The starting design is a 126-residue nanobody that sits against a YbaY family lipoprotein mainly through CDR3.

Target sequence: MTMTRKTLLAGLLATGVAACIGQAQAQAQTQGPGRSGLDGGRLTGTVAYRERIALPRDAVIEISLVDVARQDAPARRIARTRIVSRGRQPPIPFVLSYPSDRSRDGYAEYAVQARIESRGQLLFITDTRNALPPGGRIDLMLVRVDR

Starting nanobody: EVQLLESGGGLVQAGDSLRLSCAASGRTISRYIVGWFRQAPGKEREFVAAISISGSRTYYADSVKGRFTISRDNAKNTVYLQMNSLKPEDTAIYYCAALYSRLGYLTVEADRYNYWGQGTQVTVSS

Predicted starting complex, target first:
Amino acid sequence: MTMTRKTLLAGLLATGVAACIGQAQAQAQTQGPGRSGLDGGRLTGTVAYRERIALPRDAVIEISLVDVARQDAPARRIARTRIVSRGRQPPIPFVLSYPSDRSRDGYAEYAVQARIESRGQLLFITDTRNALPPGGRIDLMLVRVDR
Amino acid sequence: EVQLLESGGGLVQAGDSLRLSCAASGRTISRYIVGWFRQAPGKEREFVAAISISGSRTYYADSVKGRFTISRDNAKNTVYLQMNSLKPEDTAIYYCAALYSRLGYLTVEADRYNYWGQGTQVTVSS
């Protein structure tokens, strides 16, 4: 098979480089001291939904950063911001500033959540887990709360 | 919208047990995390217990852990709070509250809960 030798050589070189890079990244992700938690920062982006429903003028959009690592405990809120729509319609821009956070066990799972409510009624929520992005920007697509 | 009605409160002696019920109407409670909160005279409302949509996860305030048990019966559209070994410090108005959730993360934060009952008084005399 004339192409087998070329494939093996290319595969070995690519595999070797990728494996070395992968090992460095895996070792950098270990749970050693000084790696736990979160450095403070800013998250920016937009909140939107696909439904053709106008937001009420009094709608409150809330964006939160939470730690959800512990299954046997409530989500721990790290930061929150609230925006009153005031007649604006999606996509609605947001900025969420958050403090540094240090997990006692060195393990945390940060997620971004959003909800929209009006007059005490919950209208829209995030329905999927949205990890805190390394680039500091996320556009959130919400779903309508079932009626 | 879901509507909540608490019942089962009353006057009891220290050491007694009570079971509170939170009956839901308007919608099935099956898509809601349910929490119990309480407010004593002159104090802030405080978290007591919460239960996940399926009932598989529960969480309790330290002051009631081991004495109180939250449970749900989705077929009866009702959530319960079994309160054992009651103390005078448990005297409060007890509220149930519901939070619609797709992800199921519990929360102790009262302002996250959208729907509230009107409360039922529990008084524990020494």
């Amino acid at each position: 098979m004339t192409m087998t030798r070329k494939t093996l050589l290319a595969g070995l070189l690519a595999t070797g480089v990728a494996a070395c890079i992968g090992q460095a990244q895996a070792q950098a992700q270990t749970q050693g001291p000084g790696r736990s938690g979160l450095d403070g920062g800013r998250l920016t982006g937009t909140v939107a939904y696909r439904e053709r429903i106008a937001l009420p003028r009094d709608a409150v959009i809330e964006i939160s950063l939470v730690d959800v690592a512990r299954q046997d405990a409530p989500a721990r809120r790290i930061a929150r911001t609230r925006i009153v729509s005031r007649g604006r319609q999606p996509p609605i821009p947001f900025v969420l500033s958050y403090p540094s956070d240090r997990s006692r066990d060195g393990y945390a799972e940060y997620a971004v959540q959003a909800r929209i409510e009006s007059r005490g009624q919950l209208l829209f929520i995030t329905d999927t887990r949205n990890a805190l992005p390394p680039g500091g920007r996320i556009d959130l697509m919400l779903v309508r709360v079932d009626r | 919208e879901v509507q909540l009605l608490e019942s089962g409160g009353g006057l009891v002696q220290a050491g007694d047990s009570l079971r509170l019920s939170c009956a839901a109407s308007g919608r099935t409670i099956s898509r809601y995390i349910v929490g119990w909160f309480r407010q004593a005279p002159g104090k802030e409302r405080e978290f007591v217990a919460a239960i996940s949509i399926s009932g598989s996860r529960t969480y309790y305030a330290d002051s009631v852990k081991g004495r109180f048990t939250i449970s749900r019966d989705n077929a009866k559209n009702t959530v319960y709070l079994q309160m054992n070994s009651l103390k005078p410090e448990d005297t409060a108005i007890y509220y149930c509250a519901a939070l619609y959730s797709r992800l199921g993360y519990l929360t102790v934060e009262a302002d996250r809960y959208n729907y509230w009952g009107q409360g039922t008084q529990v008084t524990v005399s020494s």

All structures and outcomes here are computed rather than measured. Numbering is sequential along each chain, not an antibody scheme, and residues are the binder's unless assigned to the target.

CDR3 lays Y100, R102 and L103 over target I125, D127, T128 and V145, while L106 makes a backbone hydrogen bond with target A75. Further along, E109 pairs with target R77, D111 with target R80 and R82, and R112 with target E62. From CDR2, R57 and Y59 rest on the target's Q71–P74 loop, and R27 of CDR1 reaches its C-terminus.

## Round 1: I29→L + Y59→W

Carrying I29→L + Y59→W, the modelled complex appears about as stable as the start, which remains the incumbent, or best design so far. Position 29 in CDR1 makes no steady contact either way. The larger ring at 59 keeps target A73 and P74 and adds target D72, but E1 and E109 lose their packing elsewhere.

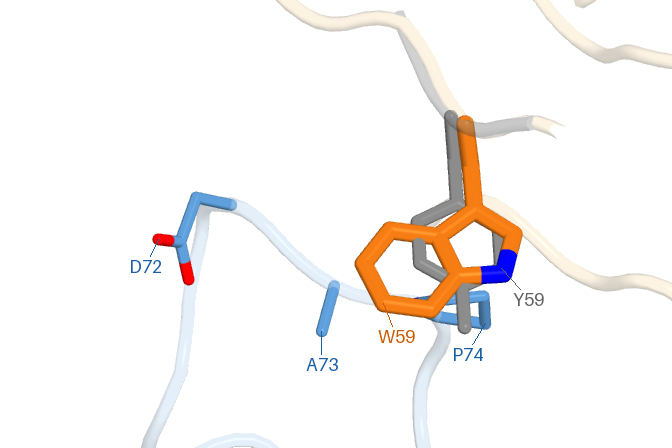
Y59→W beside target D72, A73 and P74, with the old side chain gray, the new one orange and target residues blue. Dashes in these pictures mark polar contacts in a single prediction; the text counts only contacts that most of the models share.

## Round 2: G55→L + R57→Y + Y59→W

The variant G55→L + R57→Y + Y59→W gains predicted affinity and becomes the incumbent. R57 lay against target Q71 alone, whereas Y57 also covers target D72. W59 stays on target A73 and P74, and L55 makes no lasting contact. Two aromatic faces plausibly suit this loop, though no single mutation can take the credit.

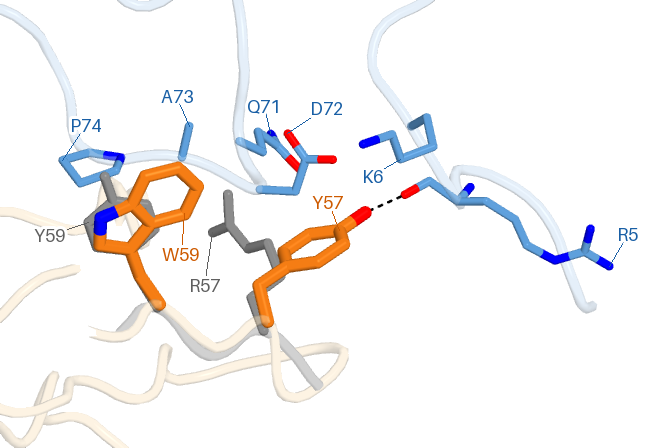
R57→Y + Y59→W along target Q71, D72, A73 and P74.

## Round 3: Y57→K + L103→V

According to the structural model, Y57→K + L103→V decreases binding, so the incumbent stays. K57 keeps target Q71 but loses target D72, and the shorter V103 keeps target T128 but loses target D127. Either loss of packing could contribute.

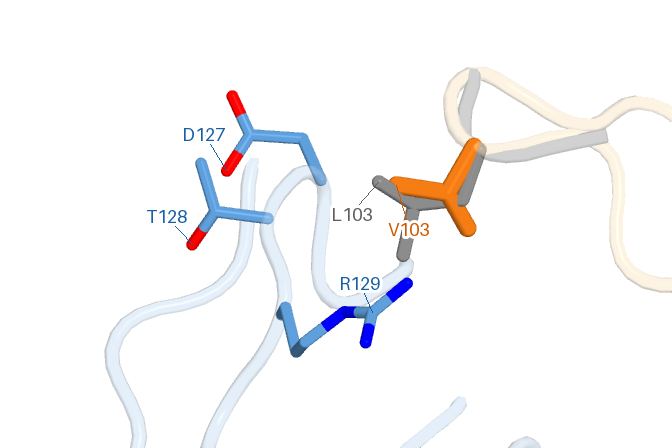
L103→V beside target D127, T128 and R129.

## Round 4: Y57→R + W59→Y + N114→S

Y57→R + W59→Y + N114→S greatly impairs predicted binding and is dropped. It restores the original residues at 57 and 59 and shortens the side chain that hydrogen-bonded to target R115 and E117. The variant cannot be placed reliably, so there are no new contacts to interpret.

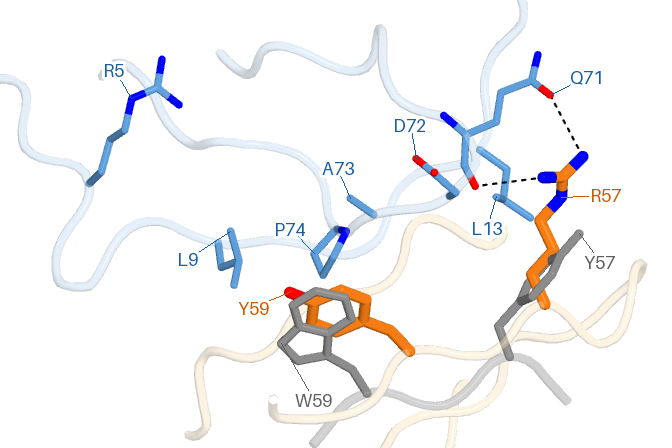
Y57→R + W59→Y with target Q71, D72, A73 and P74.

## Round 5: R31→D + R112→D

With R31→D + R112→D, the complex is predicted to be more stable, and this becomes the incumbent. R112 paired with target E62 but sat close to the like charge of target R115. D112 pairs with target R77 instead, at the price of lying near target E62. Its backbone hydrogen bond to target R115 persists, and D111 gains one too.

An acid probably fits this arginine-rich surface better. Position 31 has no steady contact before or after, but its charge reversal may also contribute.

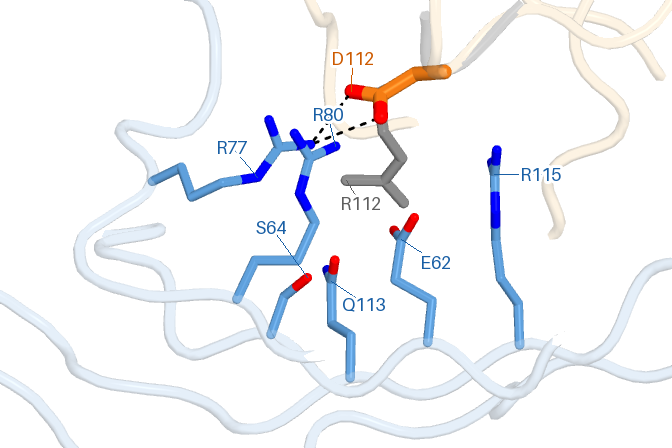
R112→D among target E62, R77, R80 and R115.

## Round 6: N114→I + Y115→Q

N114→I + Y115→Q brings a gain in predicted affinity and is carried forward. In the incumbent, N114 hydrogen-bonds to target E117 and leans on target L122; isoleucine gives up both and lies against target Q121. Y115 only grazed target Q121 and L122, and Q115 only grazes target G120. These contacts do not readily explain the gain.

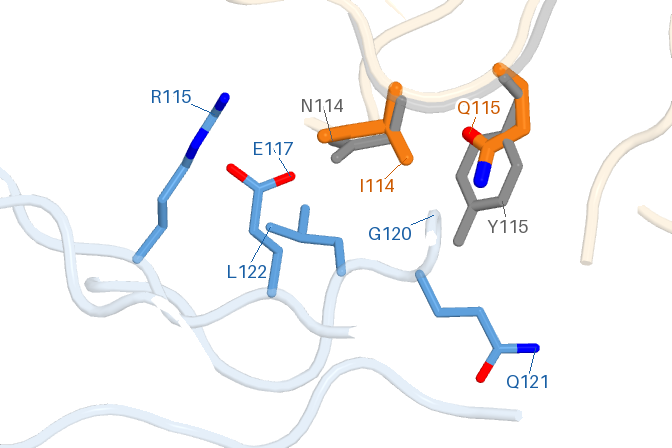
N114→I + Y115→Q near target E117, G120, Q121 and L122.

## Round 7: L99→I + E109→R

In the model, L99→I + E109→R decreases binding sharply, and neither is kept. L99 only brushed target R115 and L122, as E109 did target R77, and the variant has no dependable pose. Repulsion between the new arginine and target R77 is a reasonable guess, though branching at 99 could also disturb CDR3.

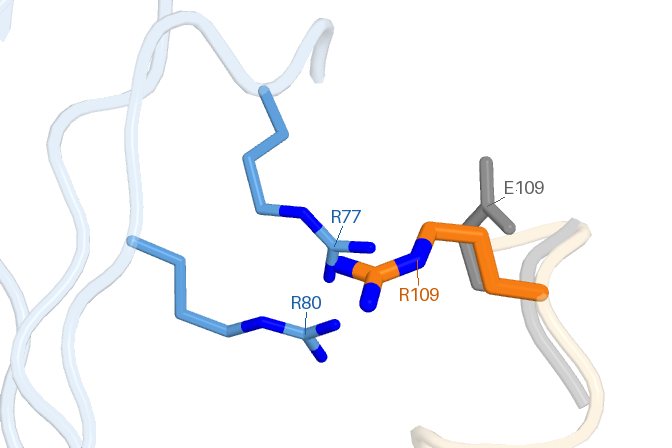
E109→R laid onto the earlier design's pose, near target R77 and R80.

## Round 8: R27→Y + L106→E

R27→Y + L106→E is expected to impair binding severely and is set aside. R27 hydrogen-bonded to the backbone of target D146 and lay along target R147. L106 rested on target A73 while pairing backbones with target A75. No reliable pose emerges, but a charge at that close approach could be costly, as could losing the arginine's contacts.

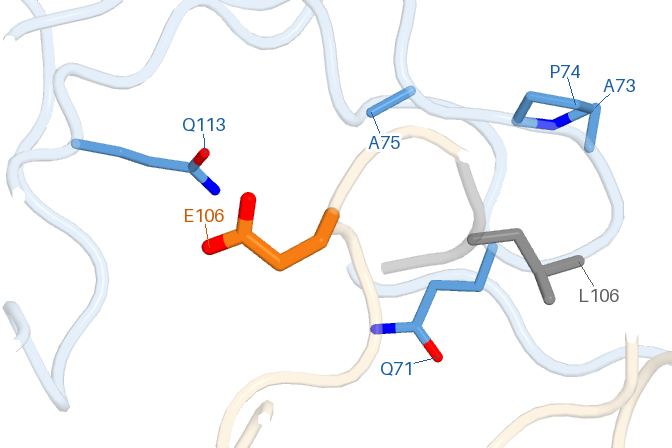
L106→E laid onto the earlier design's pose, beside target A73, P74 and A75.

## Round 9: Y57→R + W59→Y + R102→G

Carrying Y57→R + W59→Y + R102→G, the modelled complex appears far less stable than the incumbent, which stands. Alongside the CDR2 reversions, glycine removes a side chain that covered target I125 and formed a salt bridge with target D127. It may also loosen CDR3, but the variant's placement is too uncertain to say.

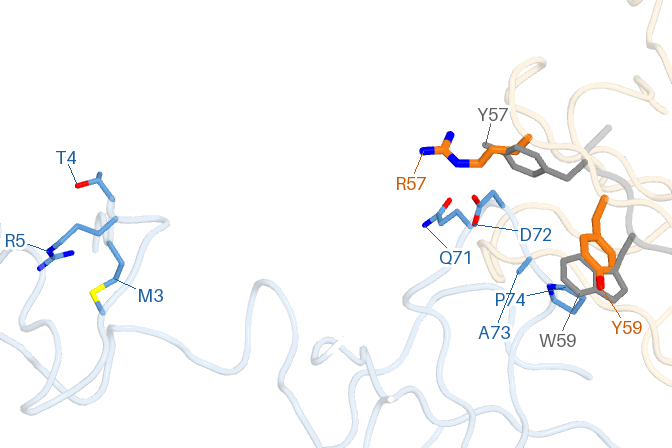
Y57→R + W59→Y with the target's Q71–P74 loop.

## Round 10: L99→F + Y100→F + I114→R

The variant L99→F + Y100→F + I114→R shows a large loss of predicted affinity and is discarded. Locally it looks attractive: F99 packs against target R115, F100 adds target L122, and R114 trades target Q121 for salt bridges with target E62 and E117.

However, R114 also approaches target R80 and R82, and the pose shifts. R102 loses its salt bridge to target D127, and D111 and D112 lose their backbone hydrogen bonds to target R115. The new contacts apparently fail to repay those costs.

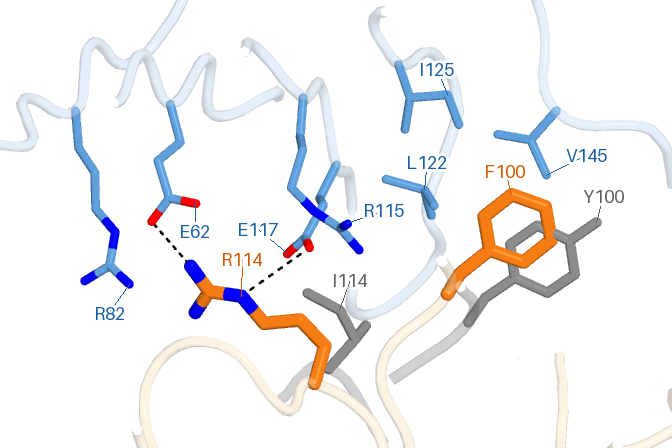
Y100→F + I114→R among target E62, R82, E117, L122 and I125.

## Round 11: R27→S + Y100→D

The model has R27→S + Y100→D decreasing binding greatly, so the incumbent holds. S27 lets go of the target's C-terminus, and D100 touches target L122 in place of target I125 and V145. R102 and L103 both lose target D127 as well. A small carboxylate is probably a poor substitute for a ring on this hydrophobic patch, although S27 may share the blame.

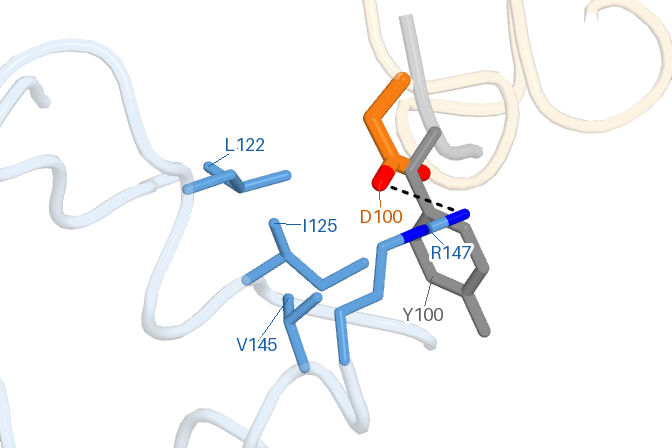
Y100→D near target L122, I125, V145 and R147.

## Round 12: S56→Y + L103→I + T107→S

S56→Y + L103→I + T107→S strongly impairs computed binding and is not kept. Position 56 still has no steady contact, and 107 still just skims target P74. I103 holds target D127 but loses target T128, so leucine's shape may matter. With contacts gained elsewhere, including a salt bridge from R102 to target D146, the size of the loss is unexplained.

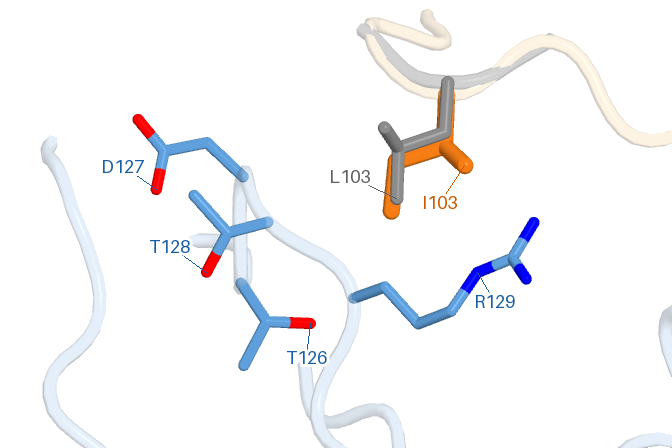
L103→I beside target T126, D127, T128 and R129.

## Round 13: R27→G + D111→V

With R27→G + D111→V, the predicted complex is far less stable, and the incumbent remains. No trustworthy pose is available. Still, valine cannot replace the salt bridge from D111 to target R80, and glycine has no side chain to offer target D146 and R147, so both are plausible causes.

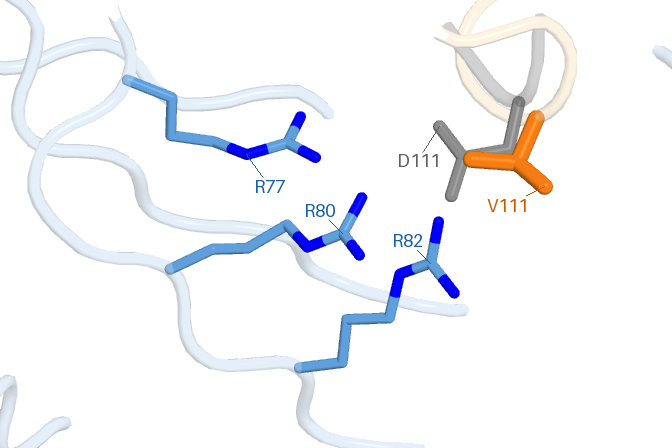
D111→V laid onto the earlier design's pose, near target R77, R80 and R82.

## Round 14: Y105→K + D111→E

Y105→K + D111→E gives a steep loss of predicted affinity and is dropped. Lysine replaces a tyrosine that lay on target V68 and hydrogen-bonded to target R129, which might repel it. Glutamate keeps the charge at 111 but lengthens its reach. The variant has no convincing pose in which to check either effect.

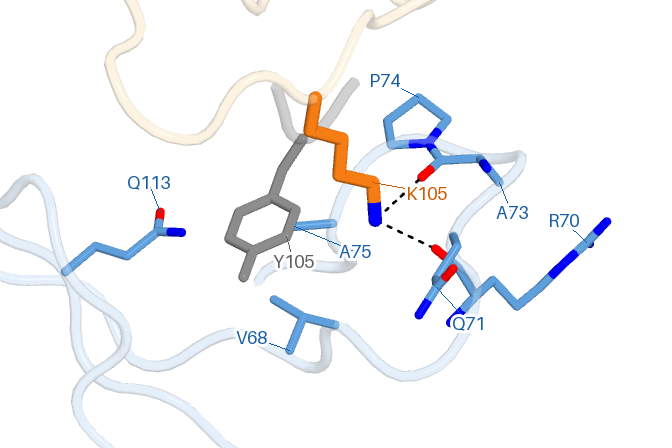
Y105→K with target V68, R70, A75 and Q113.

## Round 15: Y57→R + L103→F + D112→E

According to the model, Y57→R + L103→F + D112→E greatly decreases binding, leaving the incumbent in place. E112 reproduces the aspartate's contacts. R57 gains a hydrogen bond to the backbone of target Q71 but loses target D72, while F103 loses target T128 and only brushes target D127 and R129. Lost packing seems the likelier cause, without clearing E112.

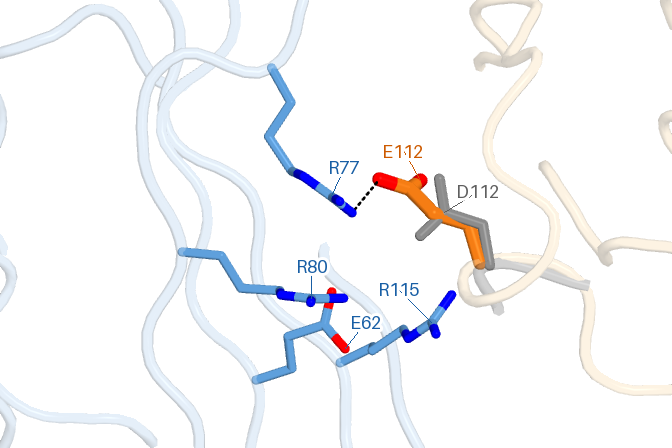
D112→E among target E62, R77, R80 and R115.

## Round 16: D111→S + Q115→N

D111→S + Q115→N badly impairs predicted binding and is discarded. Position 115 grazes target G120 either way. S111 keeps the backbone hydrogen bond to target R115, but its salt bridge with target R80 becomes an ordinary hydrogen bond. The charge at 111 therefore seems valuable, even though D112 now pairs with target R80 and R102 with target D146.

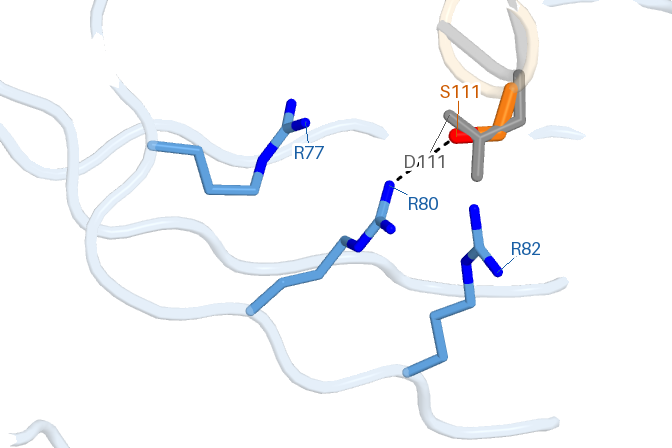
D111→S beside target R77, R80 and R82.

## The best design and what the target wants

The best design comes from round 6 and carries R31→D + G55→L + R57→Y + Y59→W + R112→D + N114→I + Y115→Q. It is predicted to bind far better than the start, with a confidently modelled interface.

Final sequence: EVQLLESGGGLVQAGDSLRLSCAASGRTISDYIVGWFRQAPGKEREFVAAISISLSYTWYADSVKGRFTISRDNAKNTVYLQMNSLKPEDTAIYYCAALYSRLGYLTVEADDYIQWGQGTQVTVSS

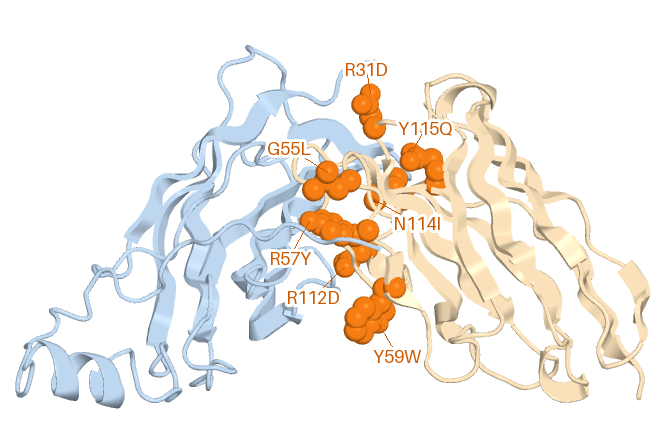
The whole final complex, with the target pale blue, the binder pale orange and side chains that differ from the start as orange spheres.

Every round changes several residues, so individual preferences are inferences. The predictions favor aspartates at 111 and 112, facing target R77 and R80, with backbone hydrogen bonds to target R115. Along the target's Q71–A75 loop they favor aromatics at 57 and 59, with the aliphatic L106 and V108 retained. I114 against target Q121 is favored together with Q115.

They also favor keeping a ring at 100 over target I125 and V145, arginine at 102 paired with target D127, and leucine at 103 spanning target D127 and T128. Y105 at target V68 and R129, and R27 at the target's C-terminus, complete the interface.

The changes to avoid, judging by the variants predicted to lose, are arginine at 109 or 114 near the target's basic strands, acids at the packing positions 100 and 106, and replacements for R27, L103 or D111. New contacts appear to be a poor trade when they displace these established ones.